# A nanobody interface on an IclR-type helix-turn-helix protein

The site on this HTH IclR-type domain-containing protein from Microbacteriaceae poses a mixed chemical problem. Its helices and neighboring loops interleave aliphatic side chains with amides and charges of both signs, so a binder must cover nonpolar surface without stranding the polar groups beside it. All structures and binding effects described here are computed, not measured.

Target sequence: MADLSCLELQLALNTVEGVELMRALDSGPLTLSDLGRHTGVDVLPLARITRTLMGYGVLVRRQNGEYARTDISAREAVAH

Starting nanobody: QVQLQESGGGLVQAGGSLRLSCAASGSISDIVNMGWYRQAPGKQRELVAAILIYGIIVYANSVKGRFTISRDNAANTVYLQMNSLKPEDTAVYYCNVNIRESRRSIKAYWGQGTQVTVSS

Predicted complex (target, then binder):
Amino acid sequence: MADLSCLELQLALNTVEGVELMRALDSGPLTLSDLGRHTGVDVLPLARITRTLMGYGVLVRRQNGEYARTDISAREAVAH
Amino acid sequence: QVQLQESGGGLVQAGGSLRLSCAASGSISDIVNMGWYRQAPGKQRELVAAILIYGIIVYANSVKGRFTISRDNAANTVYLQMNSLKPEDTAVYYCNVNIRESRRSIKAYWGQGTQVTVSS
């Protein structure tokens, strides 16, 4: 049986949209609106990507509405 | 143009170990993903393990704790250490490397596949 959660994360981070989102956060946290401006990705696919990445612990949403990368370098991603 | 050279497959008894290697060569600019897929007869190709951007590592649940993925960045080589092998691990294993070729383009490269056969 294939692990759908593992595939879901892999697919999200192997798209131009996913790569550009992650790179936009290199200089710090951004709101969804700022991510849209930096990446050129439409709001619905952008919201879906951020939700997927949060579900795997790759991103966190701060109380002020900004998204930030977590420190998961070289660690295993796990669905929640 | 990118070429992938896979090695390390073969026949092994259950409980044994194998180490797969995949070296990428050619016009390599920006690797965004290196990983392994497998396909058993009559089944869909499935992700086994991958190293994604920023060093994020994913494993299929069926191989967690038994398989370890790693890479040598200087050699553009990804490895899969497969321990405690089971007959259900029998498959053709494919190396996959995804390379960002432009701001708007990621291209996937696949190895030719290497057979892994685990006998009981």

Numbering is sequential along each chain and follows no antibody scheme. Mutations are always in the nanobody, and each trial is compared with the parent sequence, the best design up to that point.

## The helical face and adjoining loops

Trial 1 combines Asn33→Arg in CDR1 with Tyr54→Phe in CDR2 and is predicted to bind far worse. In the parent, Asn33 hydrogen-bonds to target Asn14, while Tyr54 lies against target Met22 and Arg69 and hydrogen-bonds to Asp26. The variant has no reliable pose. Arginine may fit poorly, and phenylalanine lacks the hydroxyl, but the two effects cannot be separated.

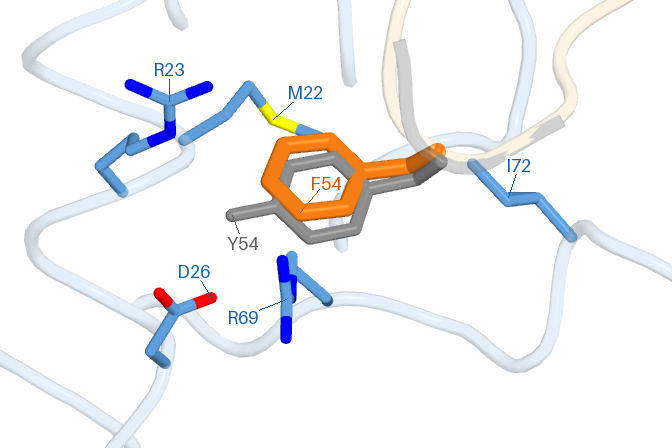
Tyr54→Phe near target Met22, Asp26 and Arg69, with the old side chain gray, the new one orange and target residues blue. Only one of the repeated predictions is pictured each time, with dashes for its possible hydrogen bonds; the text follows the consensus of the predictions, so the two can differ.

In trial 2, Ile56→Gln and Ile57→Tyr in CDR2, with Arg104→Leu in CDR3, are predicted to destabilize the complex severely. Ile56 normally rests on target Val58 and Ile72, Ile57 pairs its backbone with target Arg75 and Ala77, and Arg104 only grazes target Val16. No dependable pose remains. An amide on a nonpolar patch is one plausible cause.

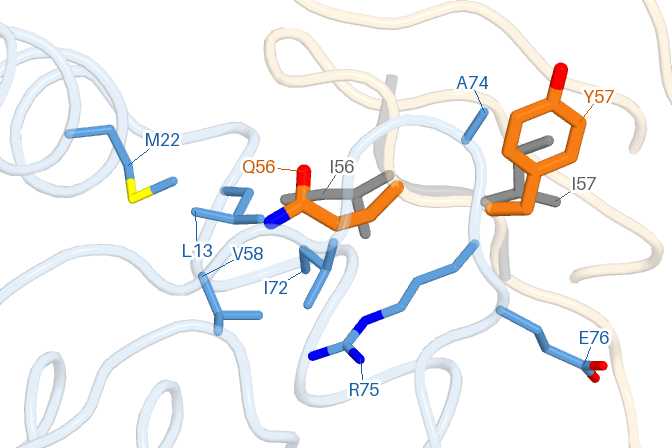
Ile56→Gln and Ile57→Tyr, overlaid on the parent's pose, near target Val58, Ile72 and Ala74.

Trial 3 introduces Val32→Pro in CDR1 and Ile57→Leu and Tyr59→Phe in CDR2, leaving predicted binding essentially unchanged. Proline keeps valine's contact with target Val19, and Phe59 settles against target Glu76, which tyrosine only brushed. Leu57 shifts its packing from target Ala74 to Arg75 but retains the backbone hydrogen bonds, which may explain the tolerance.

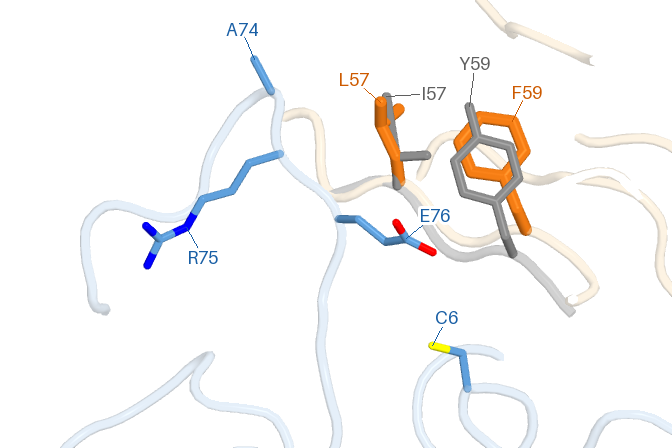
Ile57→Leu and Tyr59→Phe beside target Ala74, Arg75 and Glu76.

## The surface around target Asn14 and Val16

Ile106→Tyr in CDR3, trial 4, is predicted to bind about as well as the parent. Isoleucine covers target Thr15 and Val16, whereas tyrosine covers Val16 and Val19 and hydrogen-bonds to Glu20. One bulky side chain appears to substitute for another, with no net benefit from the added bond.

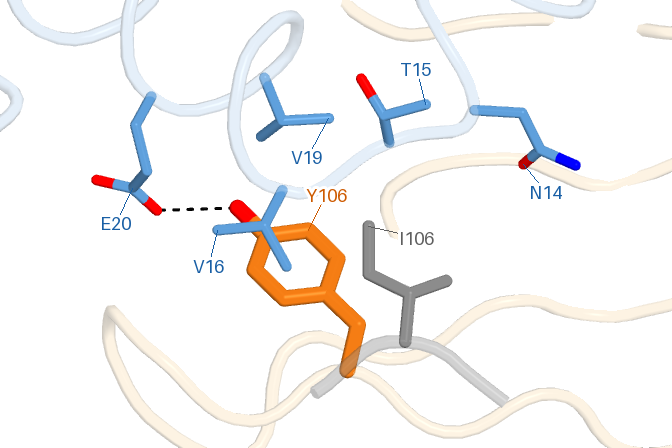
Ile106→Tyr among target Thr15, Val16, Val19 and Glu20.

Trial 5, Asn33→Phe in CDR1, is predicted to stabilize the complex. The hydrogen bond to target Asn14 gives way to a ring lying across both Gln10 and Asn14. Broader coverage of these amides seems to outweigh that loss, even though nanobody Tyr37 and Leu52 also release Gln10. This variant becomes the parent sequence.

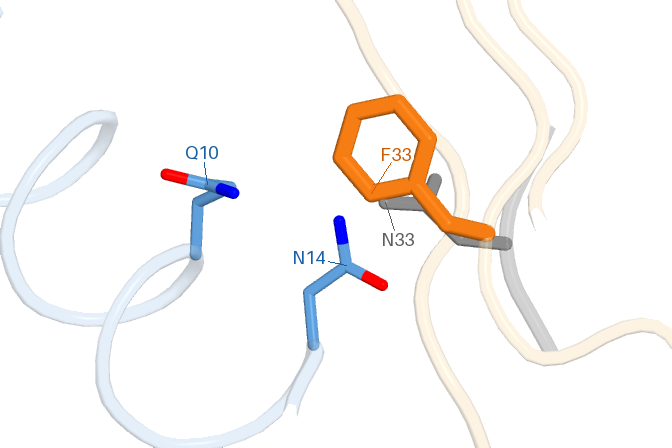
Asn33→Phe against target Gln10 and Asn14.

Trial 6 pairs Arg104→Gln with Ile106→Pro, both in CDR3, and is predicted to bind much worse. The variant cannot be placed with confidence. Arg104 is marginal to the interface, so suspicion falls on proline, which could lose isoleucine's reach to target Thr15 and Val16 and also constrain the loop.

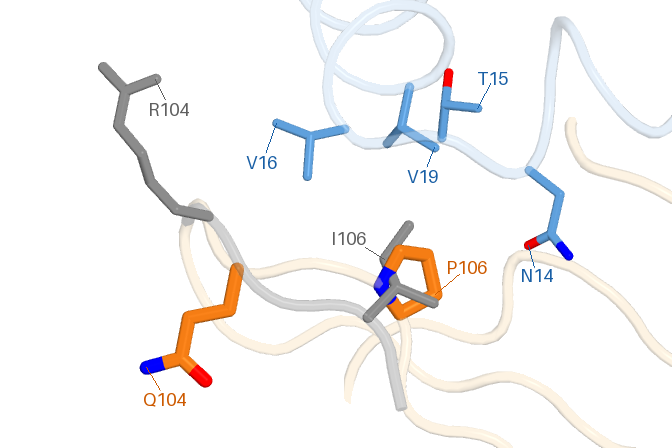
Arg104→Gln and Ile106→Pro near target Thr15 and Val16.

Ile106→Ala alone, in trial 7, is predicted to destabilize the complex sharply. Again no reliable pose emerges. A methyl group probably cannot cover target Thr15 and Val16, and the tolerance of tyrosine suggests that this position needs bulk more than one exact shape.

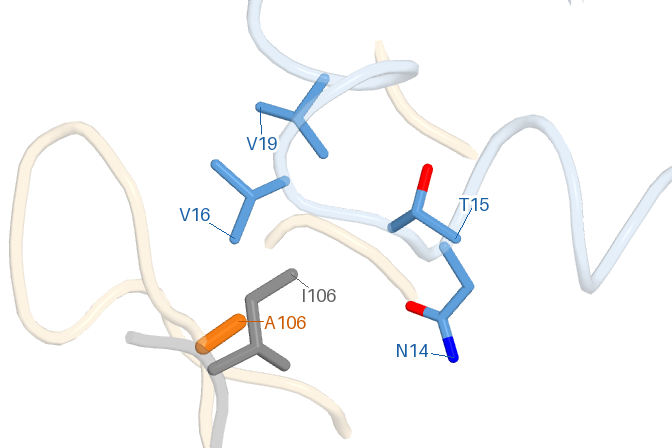
Ile106→Ala beside target Thr15, Val16 and Val19.

## CDR2 and its neighbors

In trial 8, Tyr59→Lys in CDR2 makes no appreciable difference to predicted binding. The current parent's tyrosine leans on target Glu76, while lysine merely skims Asp3 and Cys6. Despite the nearby acids, no salt bridge forms.

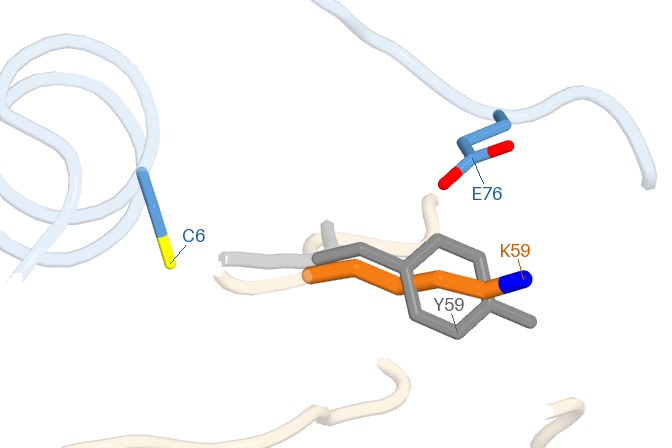
Tyr59→Lys near target Cys6 and Glu76.

Trial 9 carries Leu52→Asn and Val58→Ile in CDR2 with Arg100→Leu in CDR3, and is predicted to bind far worse. Asn52 largely gives up leucine's contact with target Leu13, and neighboring Ile53 loses its hold on target Leu13, Val19 and Met22. Ile58 keeps target Cys6 and Leu9 and adds Gln10, while Leu100 forfeits a salt bridge to target Glu20. Disruption of the hydrophobic center is a likely explanation, though no mutation is isolated.

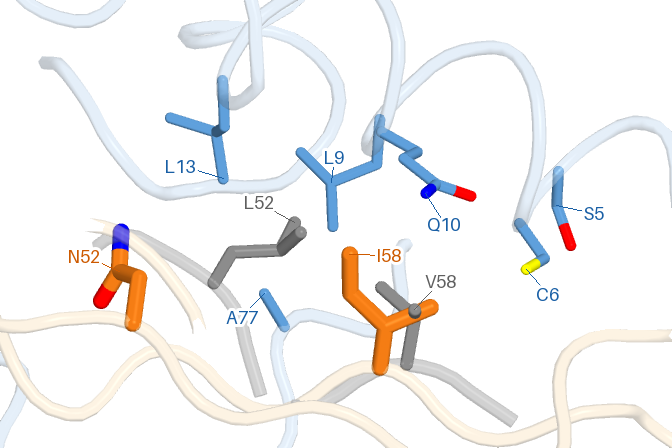
Leu52→Asn and Val58→Ile facing target Cys6, Leu9, Gln10 and Leu13.

Phe33→Leu in CDR1 and Tyr54→Phe in CDR2, together in trial 10, are predicted to bind worse. Leucine still meets target Gln10 and Asn14, and Phe54 still meets target Met22 and Arg69, but the hydrogen bond to Asp26 disappears. Both variants lacking this hydroxyl fare poorly, which suggests that it matters, although both also alter position 33.

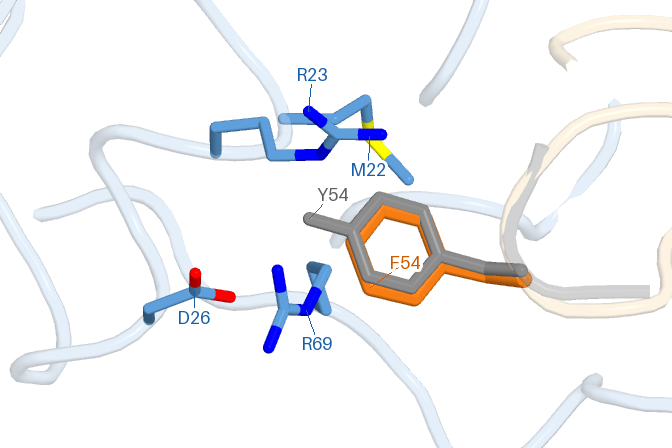
Tyr54→Phe beside target Met22, Asp26 and Arg69.

Trial 11 makes Tyr59→Phe alone, and the predicted stability of the complex holds level. The ring leaves target Glu76 and only brushes Asp3 and Cys6. With lysine also tolerated, this CDR2 position appears peripheral.

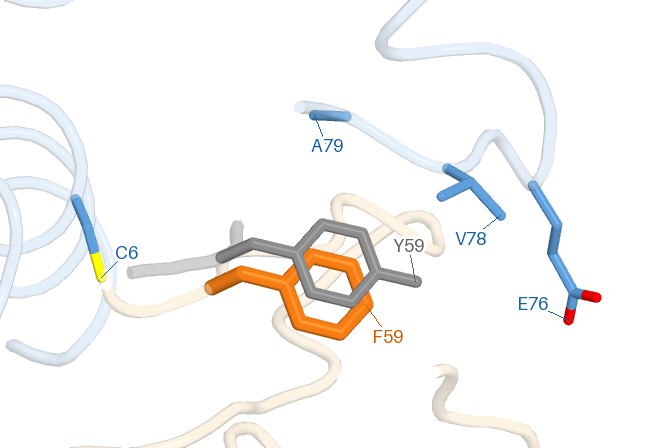
Tyr59→Phe near target Cys6 and Glu76.

In trial 12, Asp30→Tyr in CDR1 and Leu52→Glu in CDR2 are predicted to destabilize the complex greatly. No trustworthy pose is found. The first mutation removes the charge that pairs with target Arg23, and the second puts a carboxylate where leucine meets target Leu13. Either could be costly.

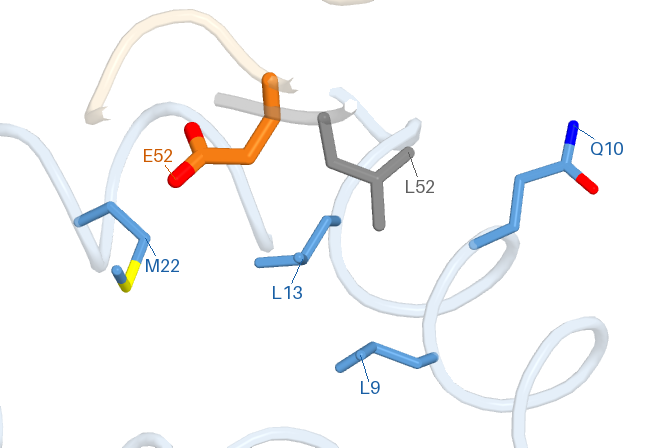
Leu52→Glu near target Leu9, Gln10 and Leu13.

## The central patch and the CDR3 rim

Trial 13 combines Phe33→Gln in CDR1, Ile53→Leu in CDR2 and Arg100→Leu in CDR3, and is predicted to bind better. Glutamine hydrogen-bonds to both target Gln10 and Asn14, the amides that phenylalanine only covered. Leu53 keeps target Val19 but loses Leu13 and Met22. Leu100 gives up the salt bridge to target Glu20, yet also removes a positive charge from beside Arg23. The new bonds and reduced repulsion may both contribute, and all three mutations pass into the parent sequence.

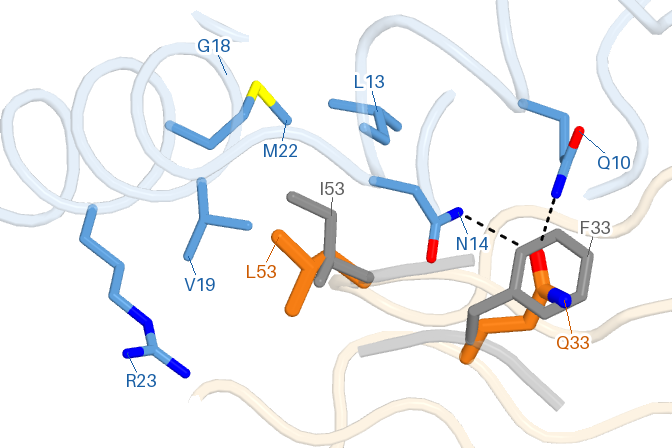
Phe33→Gln and Ile53→Leu along target Gln10, Leu13, Asn14, Val19 and Met22.

Ile56→Gly in CDR2, trial 14, is predicted to bind much worse. Isoleucine packs against target Val58, whereas glycine makes no lasting contact. Lost nonpolar burial, perhaps with a looser loop, would explain this and agrees with the Gln56 variant.

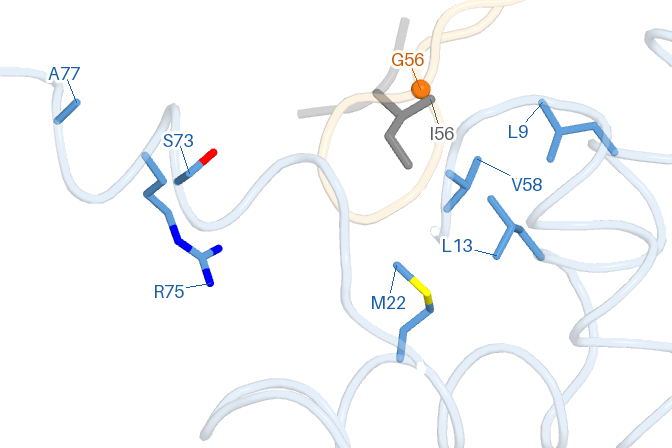
Ile56→Gly near target Leu13, Met22 and Val58.

Trial 15, Glu101→Arg in CDR3, is predicted to be neutral for binding. Neither side chain engages the target steadily, so the charge reversal seems to go unnoticed.

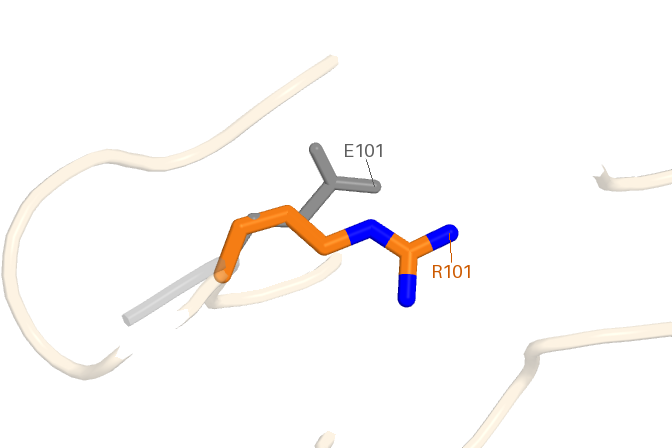
Glu101→Arg, with no target residue close enough to be drawn.

Asn98→Val in CDR3, trial 16, is predicted to destabilize the complex. Asparagine hydrogen-bonds to target Asn14, which valine only grazes. Unlike phenylalanine at position 33, valine appears to offer little packing in exchange for the lost bond.

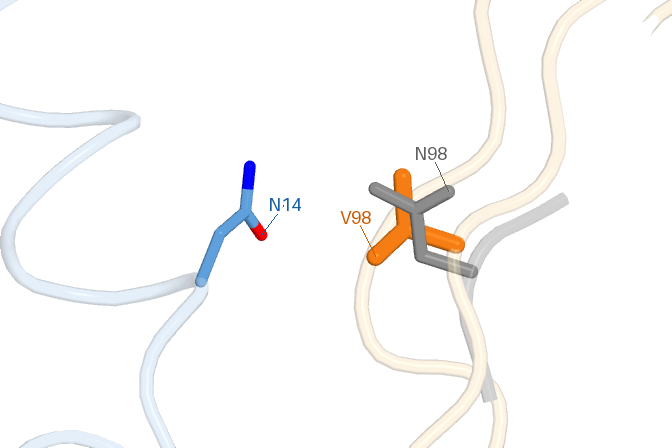
Asn98→Val beside target Asn14.

Trial 17 joins Leu53→Ile in CDR2 with Glu101→Arg in CDR3 and is predicted to stabilize the complex. The restored isoleucine reaches target Leu13 and Met22 as well as Val19, while Arg101 stays clear of the target. Because Glu101→Arg alone is neutral in the same parent, the gain probably comes from the better fit of the β-branched side chain. Both mutations are carried forward.

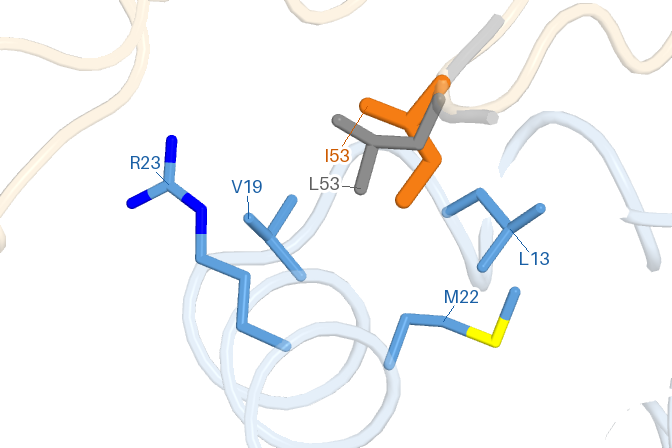
Leu53→Ile among target Leu13, Val19 and Met22.

Trial 18 introduces Gly55→Asp in CDR2 with Leu100→Glu and Arg103→Trp in CDR3, and is predicted to bind far worse. The original residues make only glancing contacts: Gly55 with target Ser73 and Arg75, and the other two around target Val16 and Glu20. With no reliable pose, the contacts do not identify a cause. Aspartate might strain the CDR2 turn, or Glu100 might repel target Glu20.

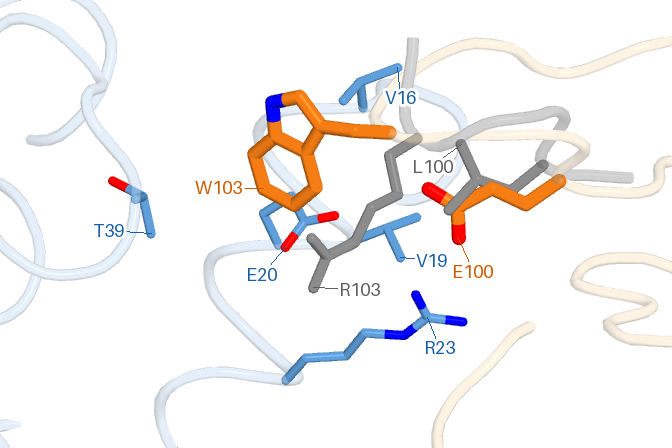
Leu100→Glu and Arg103→Trp, overlaid on the parent's pose, near target Val16, Glu20 and Arg23.

## The interface as a whole

The best design is that of trial 17, which differs from the start by Asn33→Gln, Arg100→Leu and Glu101→Arg. It is predicted to bind far better than the starting nanobody, and its interface is modelled with confidence.

Final nanobody: QVQLQESGGGLVQAGGSLRLSCAASGSISDIVQMGWYRQAPGKQRELVAAILIYGIIVYANSVKGRFTISRDNAANTVYLQMNSLKPEDTAVYYCNVNILRSRRSIKAYWGQGTQVTVSS

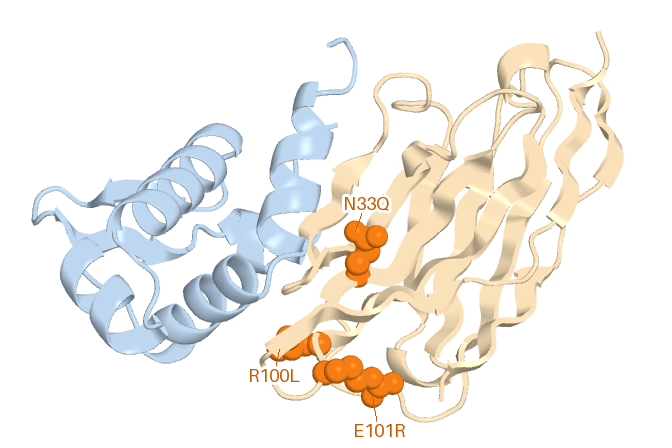
The final complex, with the target pale blue, the nanobody pale orange and side chains that differ from the start as orange spheres.

The predictions favor a nonpolar center: nanobody Leu52 and Ile53 over the patch formed by target Leu13, Val19 and Met22, Ile56 against target Val58, and a bulky residue at 106 over target Val16. Beside this center, they favor amides at nanobody positions 33 and 98, with Gln33 bridging target Gln10 and Asn14 and Asn98 bonding to Asn14.

On less direct evidence, they favor keeping nanobody Tyr54 opposite target Asp26, Asp30 opposite target Arg23, Gly55 in the turn, and an uncharged residue at 100. Positions 59 and 101 tolerate the substitutions tried. The changes predicted to be most damaging, and so best avoided, are truncation at 56 or 106 and, judging from combined mutations, polar or charged side chains at 52 and 56.